Scientist: The target is a cupin domain-containing protein from Actinomycetota, possibly just one domain of it. The site is mostly loops, with nearby strands and helices, and the binder is a nanobody, numbered sequentially along its chain.

Target: MSEPTATKTAFHDVAPLQGEALWFNGARQDVKLPGAWSDDAVSLVEVESTRGRATGLHTDPSHETFYILEGELLFHVAGEEVRAGAGRTIAIRMGVPHAFVILSDRARFFVVNAPGTQDRFFRAGGEPARHRDFDAAPAPDHERTASAAQEYGVELLGPPPFAGDAVRAVSG

Starting nanobody: QLQLVESGGGLVQAGGSLRLSCTASGSTPVMGWFRQGPGKEREFVANIYTDDGATYYVDSVKGRFTISRDNAKNTLYLQMNSLKSEDTAVYYCAAISRSNHGYNYWGKGTRVTVSS

A model of the two together, with the target as the first chain:
């Protein structure tokens, strides 16, 4: 059943660990504020991920802000590397190439996009989640992610730009 | 429907300079240059923002390439100096529209060949 994830009420309220649940690229995502609720002004997704999970180098069609709740990430933004732990904000302008990799055993963070169209990419490139067991997480589906990227304006630019053993091997 | 037309490509010796132009049929919040070399994936080169003029470059071209824009003509430029053989590629003008579909508008490309 394909239902909108938002209603246009006076406010929007989502409890911890609630929201539309997805697996995307080996990470667990909870859509807390779907873009559709605000006519694509903003979206908010909570992400939980594990050591070595990484994105490839890419651009987004929106400004993208990370707020780190727990753990540590390494970002690559326009050629510069930044380590980010709890309490840090990393904001990336739309169209700027970037990637990240998880450095801690677990990481949890918010991703805010403005315009709020990125949750559509996550839905198309990922799949509904019925559990939070990372040992049983679905393998990343790179073909689905690439198709979703093409549809939703994410430009894929190459593999994760990180050295050594920081990046977990991607299973096909 | 936004249209982007590149010009200015050609053959140039290593160490030389070349200026690419891209004429847009309308204004957009972000315009940029990408390139695709033989047997390689398309890569970001540089972009520029209409509102504040901020620019971003891939590391391999910093200090050698300059992106600029003439807002009155809706024309984007890429000044390429100190060219290297690895700069050989088809260069594409691209734009992000207000409809939020990413770099969804692309020119047909202009070929740059850098000979040693």
């Amino acid at each position: 059943m394909s239902e909108p994830t938002a209603t246009k009420t006076a406010f929007h309220d989502v409890a911890p660990l609630q929201g539309e649940a997805l697996w995307f690229n080996g990470a667990r995502q909870d859509v807390k504020l779907p873009g559709a609720w605000s006519d694509d002004a903003v979206s908010l997704v909570e992400v939980e991920s594990t050591r070595g999970r990484a994105t490839g180098l890419h651009t987004d069609p929106s400004h993208e802000t990370f707020y780190i709740l727990e753990g540590e990430l390494l970002f690559h933004v326009a050629g510069e590397e930044v380590r980010a732990g709890a309490g840090r904000t990393i904001a990336i302008r739309m169209g700027v190439p970037h990637a990240f990799v998880i450095l801690s055993d677990r990481a949890r963070f918010f991703v805010v996009n403005a315009p709020g169209t990125q949750d559509r990419f996550f839905r198309a490139g990922g799949e509904p989640a019925r559990h939070r067991d990372f040992d049983a997480a679905p393998a990343p589906d790179h073909e689905r992610t690439a198709s979703a990227a093409q549809e939703y304006g994410v430009e894929l630019l190459g593999p994760p730009p990180f050295a050594g053993d920081a990046v977990r091997a991607v299973s096909g | 429907q936004l249209q982007l037309v590149e010009s200015g490509g050609g053959l140039v010796q290593a160490g030389g300079s070349l200026r690419l132009s891209c004429t847009a049929s309308g204004s957009t919040p972000v315009m940029g240059w990408f390139r695709q070399g033989p047997g390689k994936e398309r890569e970001f080169v540089a972009n520029i923002y209409t509102d504040d003029g901020a620019t971003y470059y891939v590391d391999s071209v910093k200090g050698r390439f300059t992106i600029s824009r003439d807002n009155a003509k809706n024309t984007l430029y890429l000044q390429m100096n100190s060219l290297k053989s690895e700069d050989t590629a088809v260069y594409y003008c691209a734009a992000i529209s207000r409809s939020n579909h990413g770099y969804n508008y692309w020119g047909k490309g202009t070929r740059v060949t850098v000979s040693s």

Colleague: All the structures and binding outcomes we discuss are computed, not measured.

Scientist: The first round is P29K/Y103K. In what direction, if any, does it move binding?

Colleague: Sharply upward, the predictions say, so both mutations are kept. The start has no reliable pose, whereas now Lys29 in the binder's CDR1 loop rests against target Met94, and Lys103 in CDR3 grazes target Pro61 and Gly153. Neither mutation can take the credit alone.

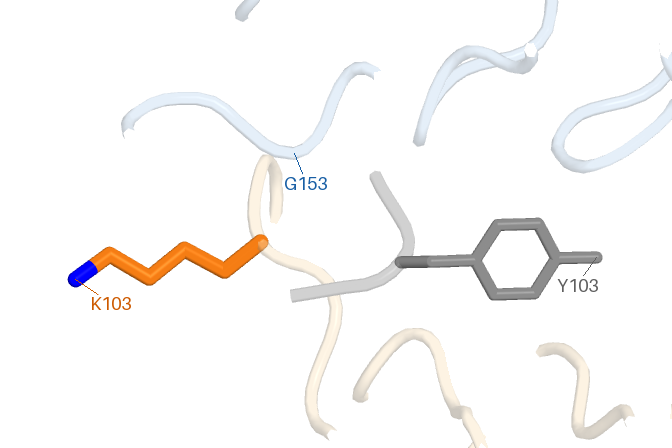
Y103K near target Gly153, with the old binder laid onto the new pose, the old side chain gray, the new one orange and the target blue. These views use one predicted model apiece and draw its polar contacts as dashes; a bond that most other predictions lack is treated as absent in the text.

Scientist: Is Y49S/A54Y, in CDR2, a downgrade from the best design so far?

Colleague: Yes, a predicted downgrade. Binder Tyr49 lies against target Arg93 and Met94 and hydrogen-bonds to the latter's backbone, while serine hardly reaches Arg93. The new Tyr54 meets that arginine, and binder Gly102 gains a backbone hydrogen bond with target Gly153, but these apparently cannot compensate.

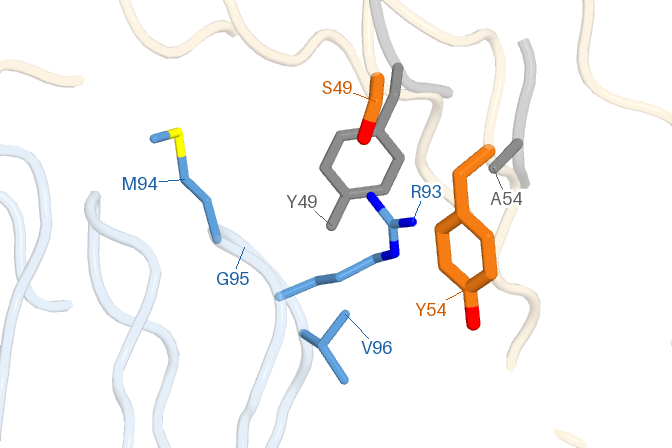
Y49S/A54Y beside target Arg93, Met94, Gly95 and Val96.

Scientist: Sort N47L/I96V into one of three bins: stronger, weaker or no change.

Colleague: Far weaker, as modelled, with no dependable pose. Binder Asn47, at the start of CDR2, hydrogen-bonds to the backbone of target Gly95, and Ile96 in CDR3 sits against target Pro61 and Met94. Leucine's side chain cannot make that bond and valine has less reach, so either could be responsible.

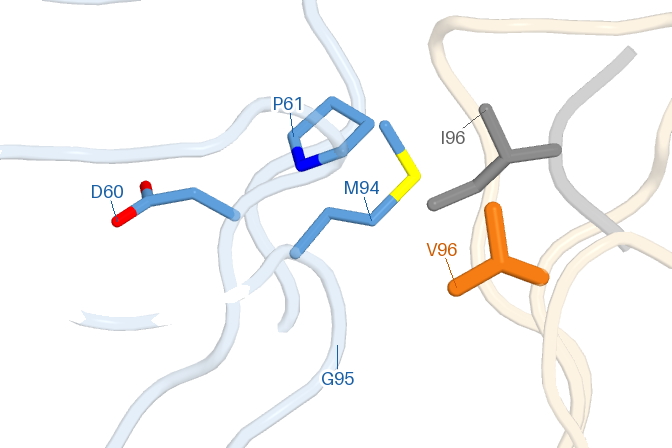
I96V near target Pro61 and Met94.

Scientist: Does the N104Q variant bind more tightly?

Colleague: No, predicted binding is weaker. Asn104 in CDR3 nestles against target Gly153 and hydrogen-bonds to its backbone. Glutamine only brushes target Thr59 and Glu155, suggesting that its extra carbon carries the amide out of place.

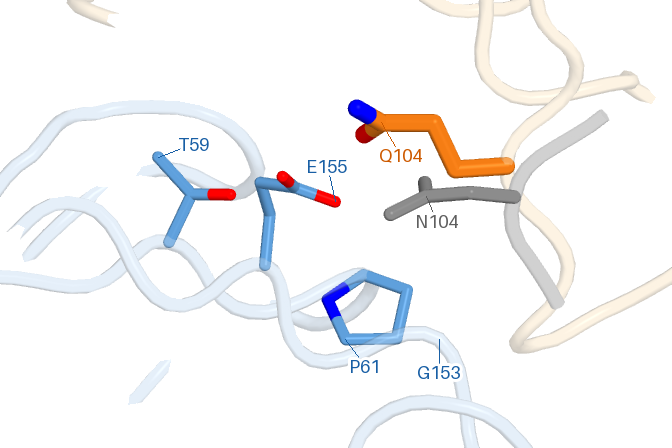
N104Q among target Thr59, Gly153 and Glu155.

Scientist: Is it true that K29R leaves binding unaffected?

Colleague: No, binding is expected to rise, and Arg29 joins the best design so far. Both side chains lean on target Met94. Arginine's broad, flat tip may cover it better, though the contacts don't explain the gain.

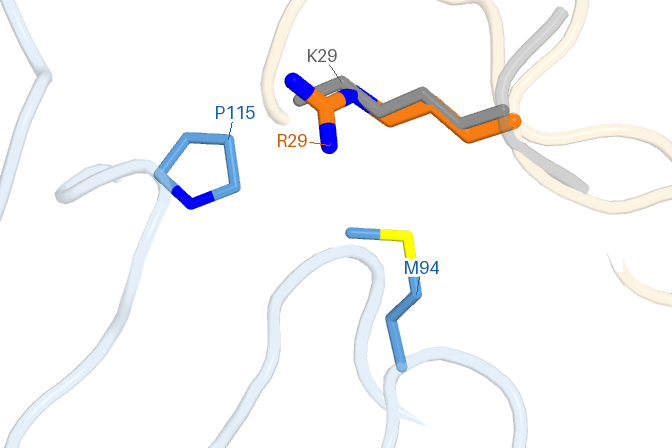
K29R beside target Met94 and Pro115.

Scientist: Which way, if any, does N47Y/H101K move binding?

Colleague: Steeply downward in the prediction, and the pose becomes uncertain. The pair replaces the asparagine bonded to target Gly95 with a bulky ring, and puts a charge where CDR3's His101 meets target Pro115. Their effects can't be separated.

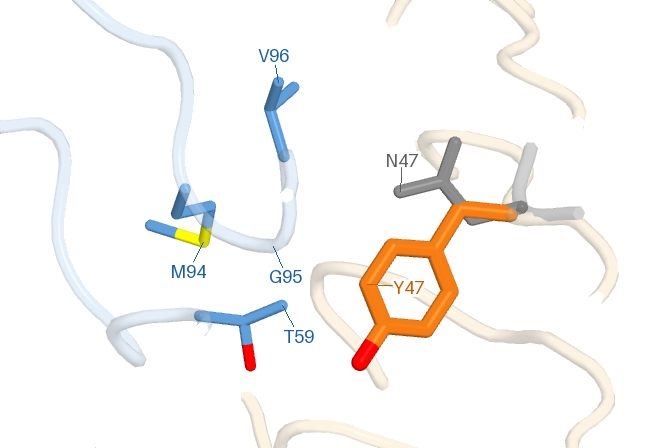
N47Y near target Thr59, Met94, Gly95 and Val96.

Scientist: Should H101I be considered a downgrade?

Colleague: No, a predicted upgrade, and it is carried forward. Histidine contacts target Pro115, while isoleucine also fits against target Asp40 and Thr117. A branched, nonpolar side chain seems to suit the proline ring and the carbon atoms around it.

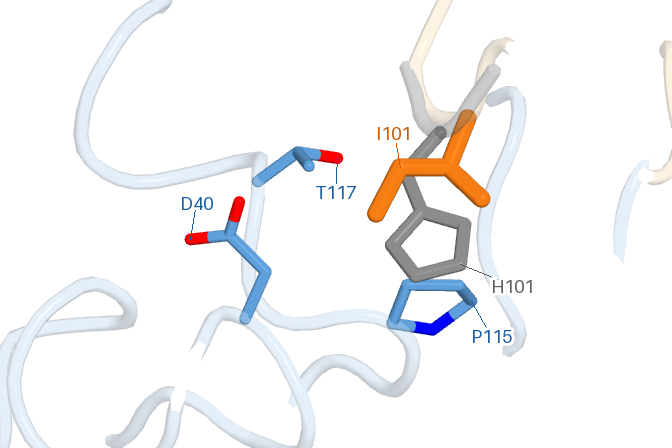
H101I beside target Asp40, Pro115 and Thr117.

Scientist: Where does N104H belong: stronger, weaker or unchanged?

Colleague: Much weaker, by prediction. In the best design so far, binder Asn104 now simply rests on target Gly153. Histidine makes a hydrogen bond to that backbone, so the contacts don't account for the loss. An added bond is no guarantee of improvement.

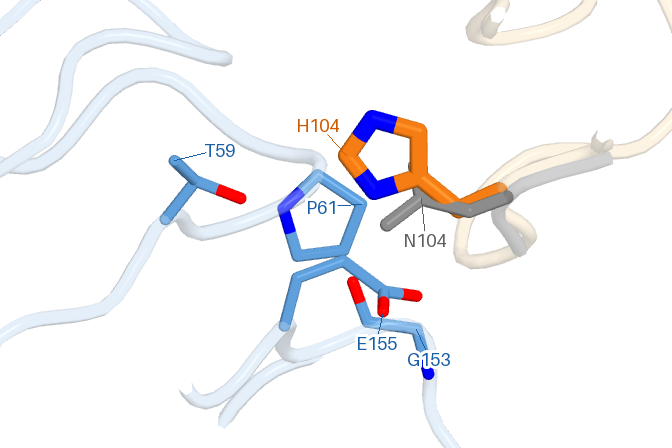
N104H among target Thr59, Gly153 and Glu155.

Scientist: Does R29K/Y56D bind more tightly than the best design so far?

Colleague: No, modelled binding is far weaker. Binder Lys29 still touches target Met94, but it undoes an earlier gain. Binder Tyr56, at the end of CDR2, has no steady target contact, and aspartate there skims target Val96. A charge beside that nonpolar residue may add to the cost.

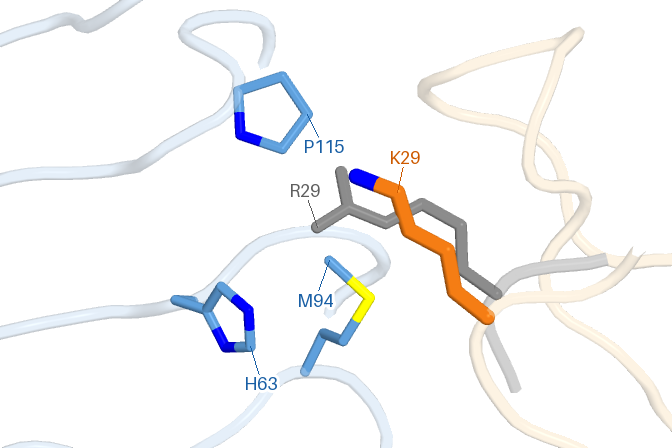
R29K near target His63, Met94 and Pro115.

Scientist: Would R29T/Y49E leave binding unaffected?

Colleague: No, computed binding drops heavily, and no trustworthy pose remains. Binder Arg29 and Tyr49 both cover target Met94, with the tyrosine also against target Arg93. Glutamate could in principle pair with that arginine, but shrinking both side chains probably sacrifices too much packing.

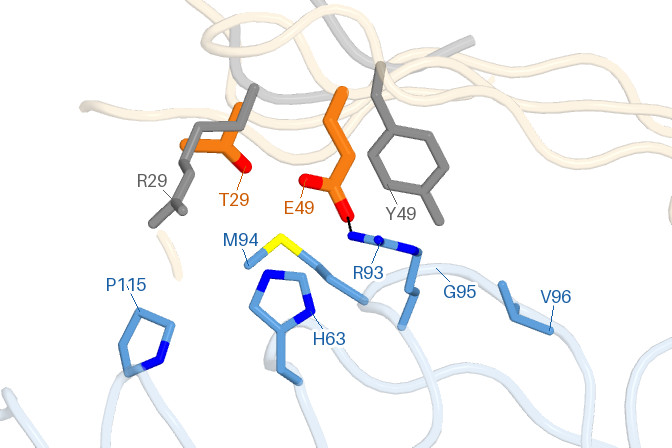
R29T/Y49E around target Arg93, Met94 and Pro115.

Scientist: In what direction, if any, does R29V take binding?

Colleague: Downward, as predicted. Valine keeps contact with target Met94, so the cause isn't evident. Since lysine also trails arginine, neither a nonpolar surface nor a positive charge seems enough to match it.

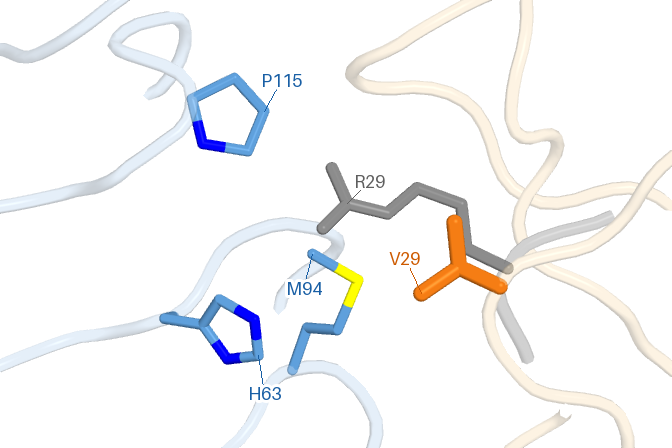
R29V near target His63, Met94 and Pro115.

Scientist: Does Y49F/D52G count as a downgrade?

Colleague: Yes, a large predicted one, without a settled pose. Binder Tyr49, which bonds to the backbone of target Met94, loses its hydroxyl, and CDR2 loses the salt bridge from Asp52 to target Arg93. Glycine may also loosen the loop.

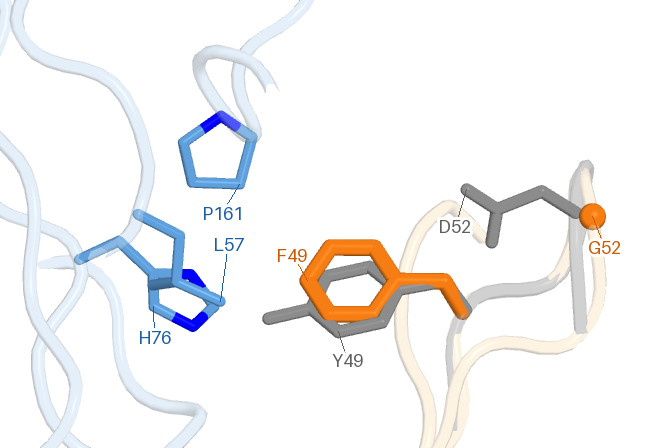
Y49F/D52G with the old binder laid onto the new pose, showing target Leu57, His76 and Pro161.

Scientist: Is N104S stronger, weaker or no change?

Colleague: Essentially no change in modelled binding, so the binder keeps Asn104. Serine only grazes target Gly153, which suggests that close contact there matters little. Given the glutamine and histidine results, staying small may matter more.

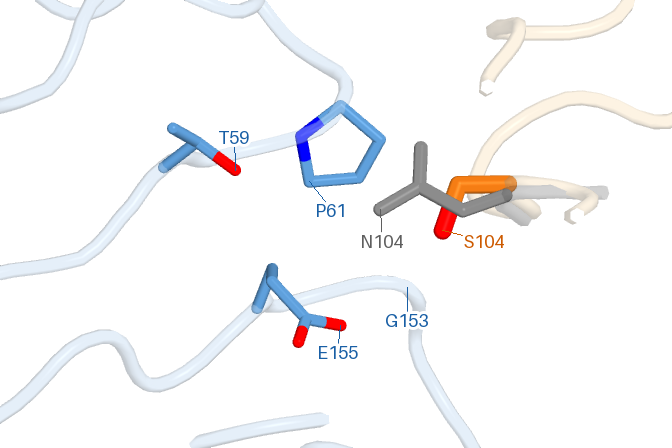
N104S among target Thr59, Gly153 and Glu155.

Scientist: Does Y49F alone tighten binding?

Colleague: No, it is expected to weaken it. Phenylalanine still lies against target Arg93 and Met94, and adds Val96, but the hydrogen bond to Met94's backbone is gone, so the hydroxyl appears useful. The loss is milder than with Y49F/D52G, implying that binder Asp52 contributes too.

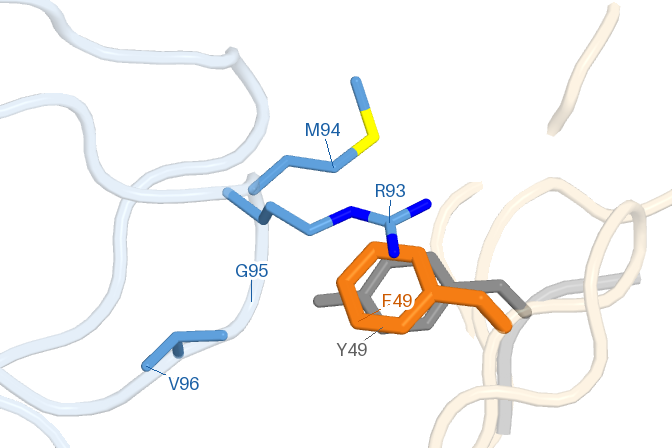
Y49F beside target Arg93, Met94 and Val96.

Scientist: Is binding unaffected by N47V?

Colleague: No, predicted binding drops. Asparagine's hydrogen bond to the backbone of target Gly95 gives way to a glancing touch. That stretch of backbone probably needs a polar partner, which valine's side chain cannot be.

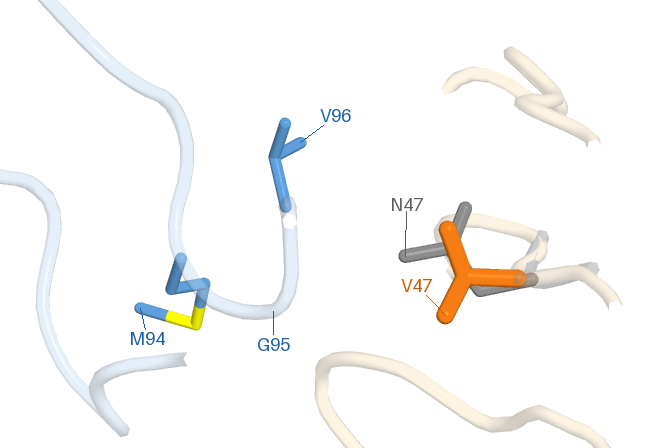
N47V beside target Met94, Gly95 and Val96.

Scientist: Which way, if at all, does I101N shift binding?

Colleague: Far downward, as computed. Isoleucine fits against target Asp40, Pro115 and Thr117, whereas asparagine loses the proline and scarcely reaches the other two. The side chains are similar in size, which points to nonpolar character and shape as what counts.

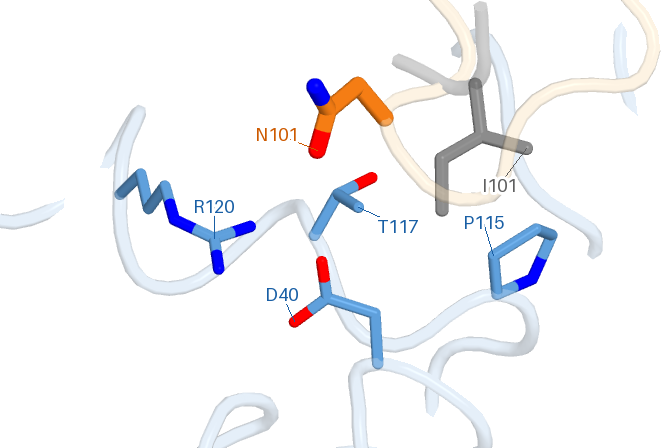
I101N near target Asp40, Pro115 and Thr117.

Scientist: Is I96L a downgrade from the best design so far?

Colleague: No, this round is predicted to be a lateral move, and binder Ile96 stays. Both isomers sit against target Pro61 and Met94, so either seems to fill the space. Binder Gly102 gains a backbone hydrogen bond with target Gly153, without evident benefit.

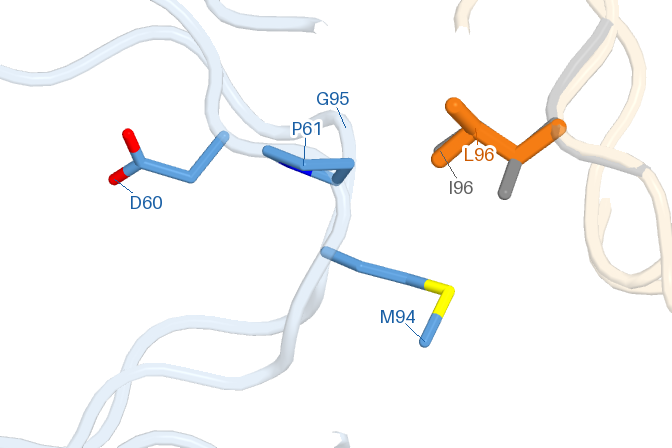
I96L near target Pro61 and Met94.

Scientist: Which design is best overall?

Colleague: The one carrying P29R/H101I/Y103K. It is predicted to bind far better than the start, with a confidently modelled interface.

Its sequence: QLQLVESGGGLVQAGGSLRLSCTASGSTRVMGWFRQGPGKEREFVANIYTDDGATYYVDSVKGRFTISRDNAKNTLYLQMNSLKSEDTAVYYCAAISRSNIGKNYWGKGTRVTVSS

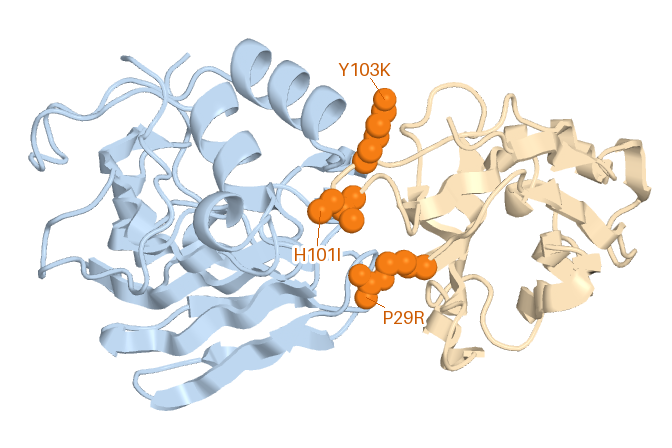
The final complex, with the target pale blue, the binder pale orange and the side chains changed by P29R/H101I/Y103K as orange spheres.

Scientist: So what does this target want from a binder?

Colleague: The predictions favor surrounding target Met94 with binder Arg29, Val30, Tyr49 and either isoleucine or leucine at 96. They also favor polar partners for that target loop: binder Asp52 for the charge of Arg93, and binder Tyr49 and Asn47 for the backbone of Met94 and Gly95.

In CDR3, they prefer branched, nonpolar isoleucine at 101 and a small residue at 104, while Lys103 is never assessed alone. Binder Phe34, Phe44 and Trp106 rest on target Leu157, Pro97 and Glu155 respectively, though no round probes them.

On the binder, the predictions argue against nonpolar replacements at 47, losing the hydroxyl at 49 or the acid at 52, polar residues at 101, and anything larger than asparagine at 104.